Engineer: The target is an ESAT-6-like protein from Enterococcus.

Target sequence: MKIRLEYSGLESLTKQLNAQLDVFQQCIAELNRLIHSVPDSWAGRAAETYVNQFDELQPAFEQTECIIEQLELQVKHTMAAMKEKDESLAKKLDF

Starting binder: SGEVARKIYRILRPALDGLFSLAEEVAKEAGDEELLREIRREYRRYMRALRRAGRSGDFREIFRVTAEGAVYALFALERVVQEEEEQ

Co-folded model of the target and the binder:
């Protein structure tokens, strides 16, 4: 049985999406530091492979970040629509 | 190179876990039991693939599984939000 998400649930979702974007960005930044800190004397060919593969996957990471942002905008749009509907009903009841 | 793969796994695991936990939470709040079962099944599939890639030292696979799993979890969230807009 499905139940409708409440405004407060959507508000919590926007906050959590922002938190997850931060986590994702921090993970990618830490990965970038790890990959570029591998010394040349350490299995050198493996180090170049990691850097190349990381660079090839940057568009996928950027796409993921974009999707998080787009979903946050979608949630905010839903919240705004709910608020406008409630305000419209309140004005009708004043008459 | 096994060490680096394990470090990459440990760095990326929280990103995937966080997005799946959020998707599960929202599906539960919406009462969408079918979606919740799907999300849990997909989480297990992605986590098994991630663990295998980490053990094998397959860095491209670690990156691919993480990105695809994150996108899946986000699309699952989008499905719930779109259902709210259709009312």
């Amino acid at each position: 049985m499905k139940i409708r998400l409440e405004y407060s649930g959507l508000e919590s979702l926007t906050k959590q999406l922002n938190a997850q974007l931060d986590v994702f960005q921090q993970c990618i930044a830490e990965l970038n530091r790890l990959i570029h800190s591998v010394p040349d004397s350490w299995a050198g060919r493996a180090a170049e492979t990691y850097v190349n593969q990381f660079d090839e996957l940057q568009p996928a990471f950027e796409q993921t970040e974009c999707i998080i942002e787009q979903l946050e905008l979608q949630v905010k749009h839903t919240m705004a629509a709910m608020k406008e509907k409630d305000e419209s009903l309140a004005k009708k009841l004043d008459f | 190179s096994g060490e680096v793969a394990r470090k990459i796994y440990r760095i990326l695991r929280p990103a995937l876990d966080g997005l799946f936990s959020l998707a599960e939470e929202v599906a539960k709040e919406a009462g969408d039991e079918e979606l919740l079962r799907e999300i849990r099944r997909e989480y297990r599939r992605y986590m098994r693939a991630l663990r295998r890639a980490g053990r094998s030292g397959d860095f491209r696979e670690i990156f691919r599984v993480t990105a695809e799993g994150a996108v899946y979890a986000l699309f699952a969230l989008e499905r719930v939000v779109q259902e709210e807009e259709e009312q």

All structures and binding outcomes here are computed, not measured.

What does F63M/A70V do?

Analyst: It gives a better predicted binder, which becomes the parent for further substitutions. In binder helix 3, Met63 keeps the phenylalanine's contacts with target Leu31, Leu57 and Phe61 but leaves Gln53 and Phe54. Binder Val70, like the alanine, only grazes target Thr64. Flexible methionine may fit this hydrophobic patch better, though neither substitution is tested alone.

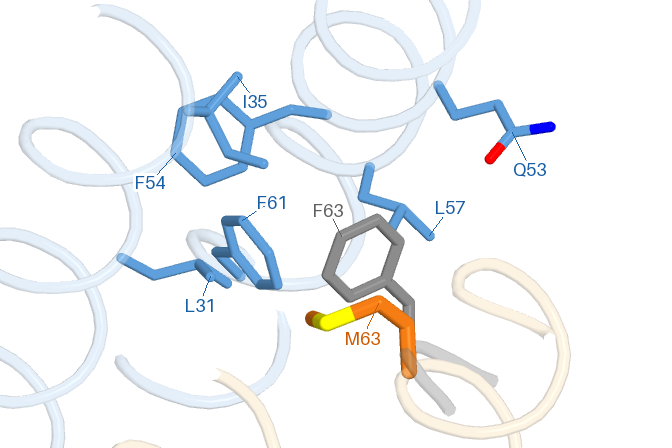
F63M near target Leu31, Leu57 and Phe61, with the old side chain gray, the new one orange and target residues blue. Throughout, dashed lines are the polar contacts of just the one model drawn; the description keeps to bonds found in a majority of the models.

Engineer: What about L19E/D32T?

Analyst: Computed binding goes down sharply, so the parent stays. In binder helix 1, Glu19 still meets target Gln20, but puts a charge where leucine was. Binder loop residue 32 trades its salt bridge to target Lys2 for contacts with Met1 and Ile3, and a nearby backbone hydrogen bond disappears. Either substitution could be responsible.

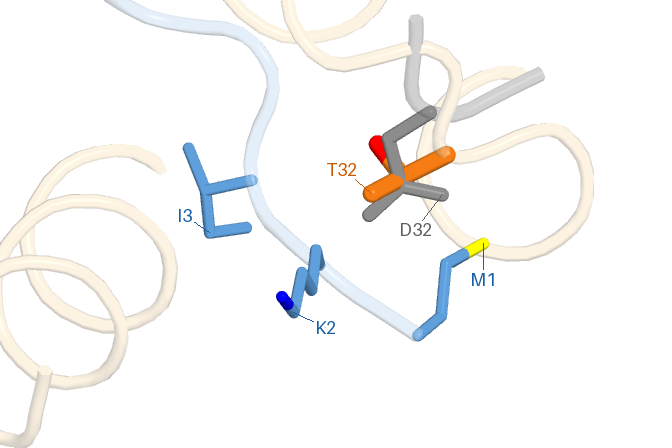
D32T beside target Met1, Lys2 and Ile3.

Engineer: And I11A/G57L?

Analyst: The calculation strongly disfavors it, and it is dropped. In the parent, Ile11 of helix 1 rests against target Cys27, Glu30, Leu31 and Leu34, while binder loop residue Gly57 hardly reaches target Tyr50. Alanine plausibly removes useful hydrophobic bulk, but this design cannot be placed reliably, so its contacts are unknown.

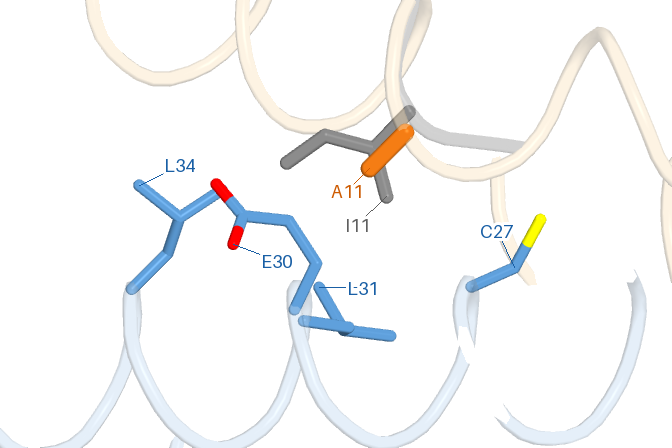
I11A with target Cys27, Glu30, Leu31 and Leu34.

Engineer: How does P14R fare?

Analyst: It is predicted to stabilize the complex and is carried forward. The binder's proline only skims target Gln20, Val23 and Cys27, whereas arginine lies against Cys27 and forms a salt bridge with Glu30. That pairing probably helps, and removing a proline may also steady binder helix 1.

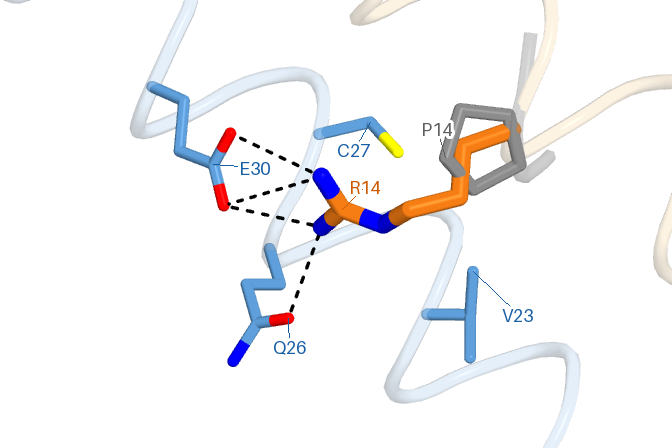
P14R near target Val23, Gln26, Cys27 and Glu30.

Engineer: What happens with K7R?

Analyst: It is a poorer predicted binder, so Lys7 stays in binder helix 1. Both side chains are positive and touch target Leu34, and binder Glu84 even gains a salt bridge to target Arg4. The contacts don't explain the decline.

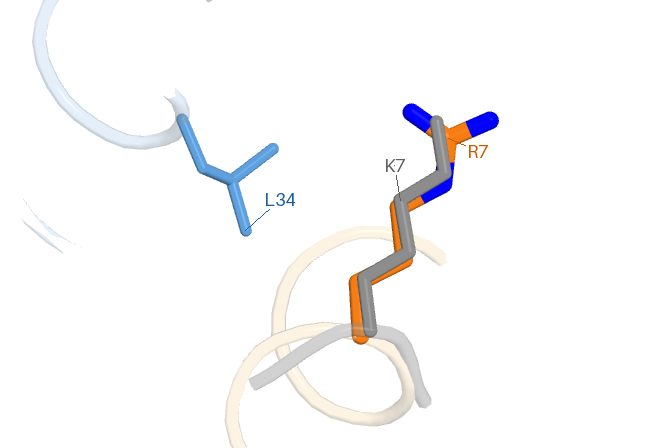
K7R beside target Leu34.

Engineer: And E83A?

Analyst: It is predicted to be neutral, and the parent is kept. Glu83, in the binder's tail, forms a salt bridge with target Lys2, while alanine makes no lasting contact. That bridge seems to contribute little, as is common for exposed charge pairs.

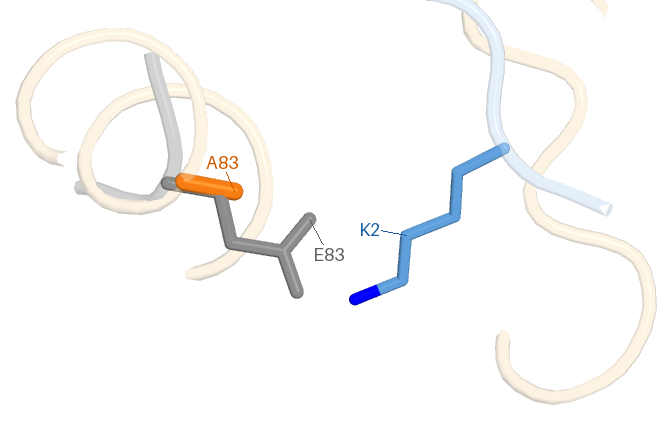
E83A beside target Lys2.

Engineer: What does F59V do?

Analyst: Computed binding goes up, making this the parent. In binder helix 3, Phe59 touches target Ile35, Tyr50 and Gln53, while valine keeps only Tyr50. However, binder Ser1 and Arg60 gain backbone hydrogen bonds with target Tyr50 and Gln53, respectively, and binder Ala15 reaches target Phe24. The smaller side chain may let the helices settle more snugly.

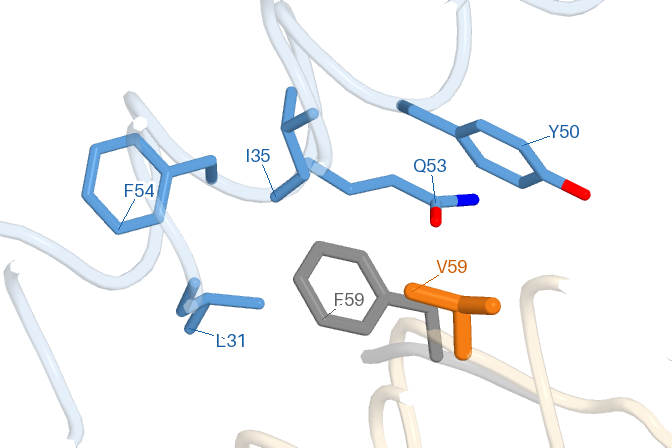
F59V among target Ile35, Tyr50 and Gln53.

Engineer: How about I8E/V81R?

Analyst: It is predicted to be highly deleterious and is discarded. The parent's Ile8, in helix 1, meets target Leu31, and its Val81, in helix 3, meets target Gln74 and Val75. No dependable arrangement emerges for the new complex. Burying charge at either site is a plausible cause.

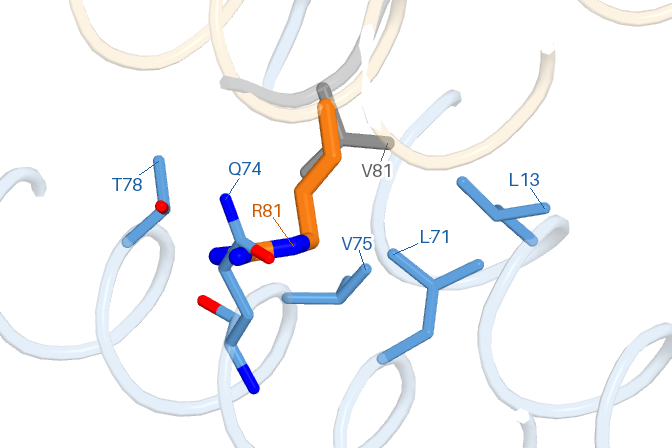
V81R laid onto the parent's pose, near target Leu71, Gln74 and Val75.

Engineer: And D32Q/E83I?

Analyst: This is a far poorer predicted binder, so the parent stands. Binder Asp32, which now pairs with target Arg4, loses that salt bridge as glutamine, and binder residue 83 leaves target Met1. Both new side chains merely brush Arg4. Since E83A is neutral, losing Asp32's charge is the likelier cause, though isoleucine may carry its own cost.

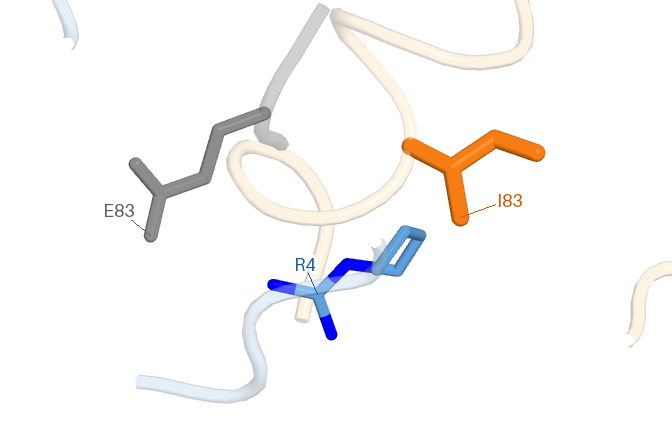
E83I near target Arg4, with the parent laid onto the new pose.

Engineer: What comes of L77I/E78R?

Analyst: The calculation favors it, and both substitutions join the parent. In binder helix 3, both positions keep touching target Leu71, while Ile77 and binder Val26 gain contact with target Leu13. Isoleucine's branching may suit these leucines, and arginine's long stem can still lie along Leu71, but their contributions can't be separated.

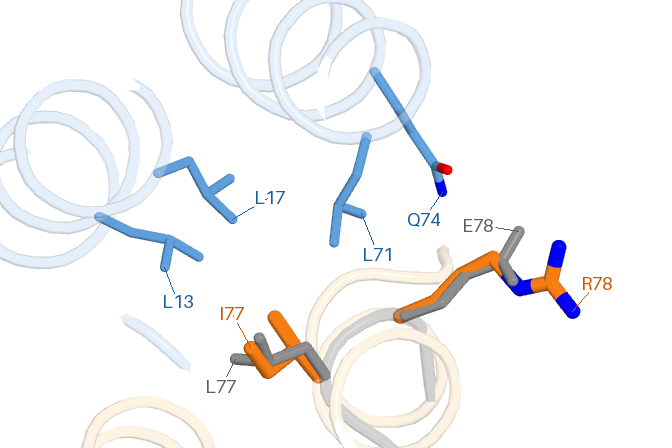
L77I/E78R with target Leu13, Leu17, Leu71 and Gln74.

Engineer: What about L19R/R60V?

Analyst: It is predicted to destabilize the complex greatly and is not kept. Binder Arg19 hydrogen-bonds to target Gln20 in place of leucine's packing. In binder helix 3, Val60 still touches target Gln53 but loses the backbone hydrogen bond there and the salt bridge to Glu56. Contacts with target Leu17 and Phe61 also disappear. As with L19E, charge at position 19 may hurt, but neither design isolates it.

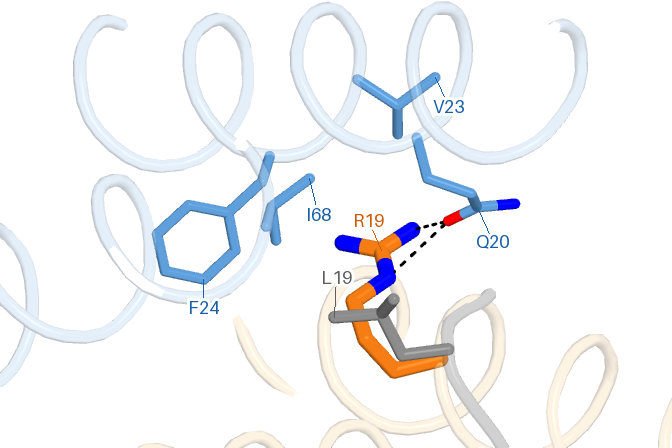
L19R near target Gln20, Val23, Phe24 and Ile68.

Engineer: And A67M/V80K?

Analyst: Computed binding goes down, leaving the parent in place. In binder helix 3, Met67 adds target Phe24 and Ala60 to alanine's contact with Phe61, while Lys80 largely loses valine's hold on target Leu5. Binder Ala15 also loses target Phe24. Methionine may crowd its neighbors, or lysine may suit Leu5 poorly.

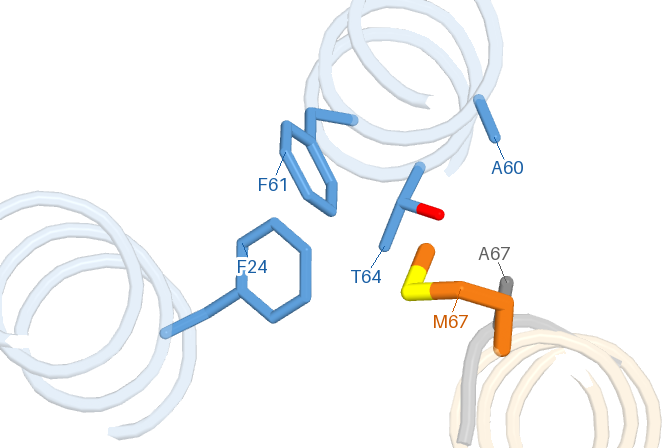
A67M among target Phe24, Ala60, Phe61 and Thr64.

Engineer: How does S1D/L74E fare?

Analyst: It is heavily disfavored by the calculation and set aside. At the binder's N-terminus, Asp1 keeps the backbone hydrogen bond to target Tyr50 but loses Trp42. In binder helix 3, Leu74 lies against target Ile67 and Ile68, whereas glutamate sits by Ile67 and Leu71. A carboxylate among those nonpolar residues is probably costly, though S1D may contribute.

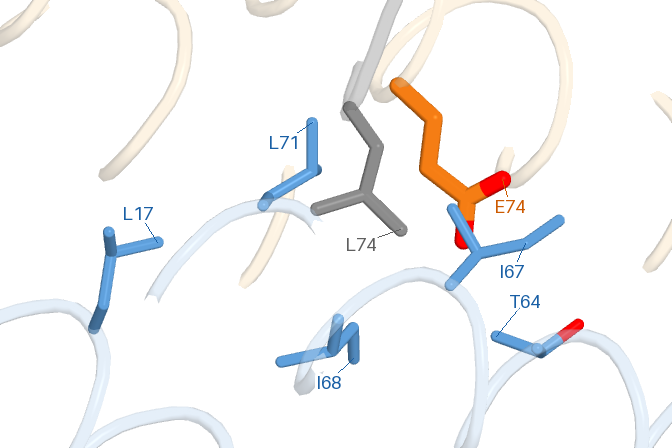
L74E near target Ile67, Ile68 and Leu71.

Engineer: What does R60Y/V81I do?

Analyst: Computed binding is about level, so the parent stays. Binder Tyr60 exchanges arginine's hydrogen bond and salt bridge for packing against target Gln53, Glu56 and Leu57. Binder Ile81 keeps target Gln74 and Val75 and adds Leu13 and Leu71. Both may be tolerated, or a gain may offset a loss.

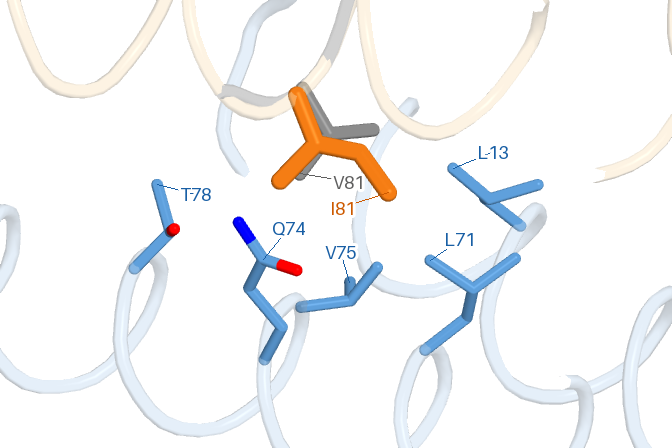
V81I with target Leu13, Leu71, Gln74 and Val75.

Engineer: And A15S/R79K?

Analyst: The pair is predicted to be neutral and is not adopted. In binder helix 1, Ser15 keeps target Phe24 but loses Cys27. In helix 3, Lys79 makes a backbone hydrogen bond with target Arg4, which the original arginine scarcely reaches. These conservative changes may matter little, or cancel.

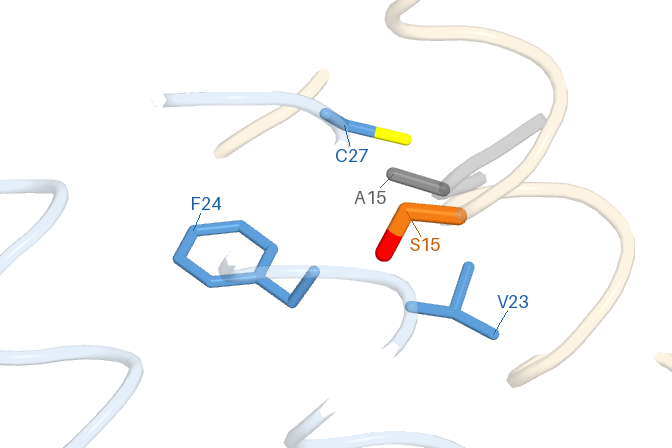
A15S beside target Val23, Phe24 and Cys27.

Engineer: What about L22D?

Analyst: Computed binding falls steeply, and the parent is retained. Leu22, in binder helix 1, nestles against target Leu13, Gln16 and Leu17. Aspartate abandons them and touches only target Gln20, suggesting that a short, charged side chain cannot cover this largely hydrophobic patch.

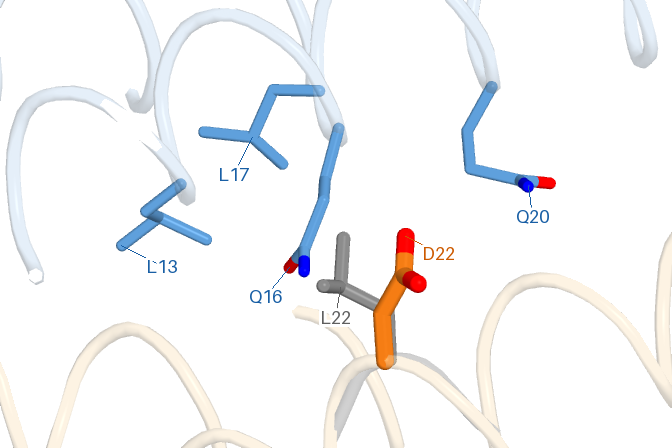
L22D near target Leu13, Gln16, Leu17 and Gln20.

Engineer: Which design comes out best?

Analyst: The one carrying P14R/F59V/F63M/A70V/L77I/E78R. It is a far better predicted binder than the start, with a confidently modelled interface.

Its sequence: SGEVARKIYRILRRALDGLFSLAEEVAKEAGDEELLREIRREYRRYMRALRRAGRSGDVREIMRVTAEGVVYALFAIRRVVQEEEEQ

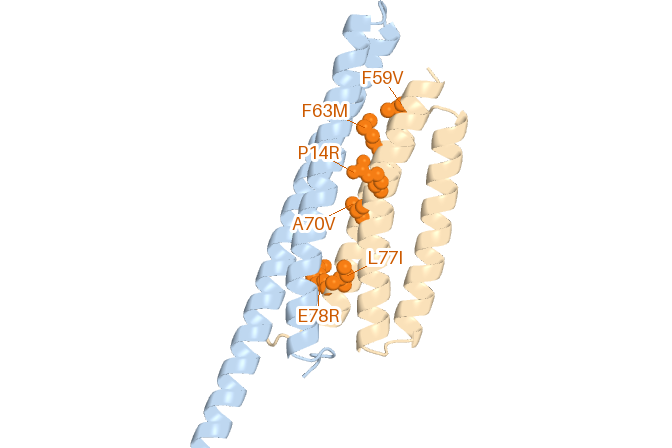
The final complex, with the target pale blue, the binder pale orange and side chains that differ from the start as orange spheres.

Engineer: So what does this target want from a binder?

Analyst: The predictions favor a long hydrophobic face built from binder helices 1 and 3. Binder Leu22, against target Leu13 and Leu17, has the most direct support. Paired substitutions suggest also keeping binder Ile8 and Ile11 near target Cys27 and Leu31, binder Leu74 against target Ile67 and Ile68, and nonpolar side chains at binder positions 19, 80 and 81.

Fit appears to count more than bulk. Valine is favored over phenylalanine at binder position 59, beside target Tyr50, while binder Met63 with Val70, and Ile77 with Arg78, are favored as pairs. Among charged binder residues, the predictions favor Arg14 opposite target Glu30, lysine over arginine at position 7, and probably Asp32 near the target's basic N-terminus, whereas binder Glu83 looks dispensable.

Above all, the predictions argue against putting charge into the hydrophobic face, clearly at binder position 22 and probably at 8, 19, 74 and 81.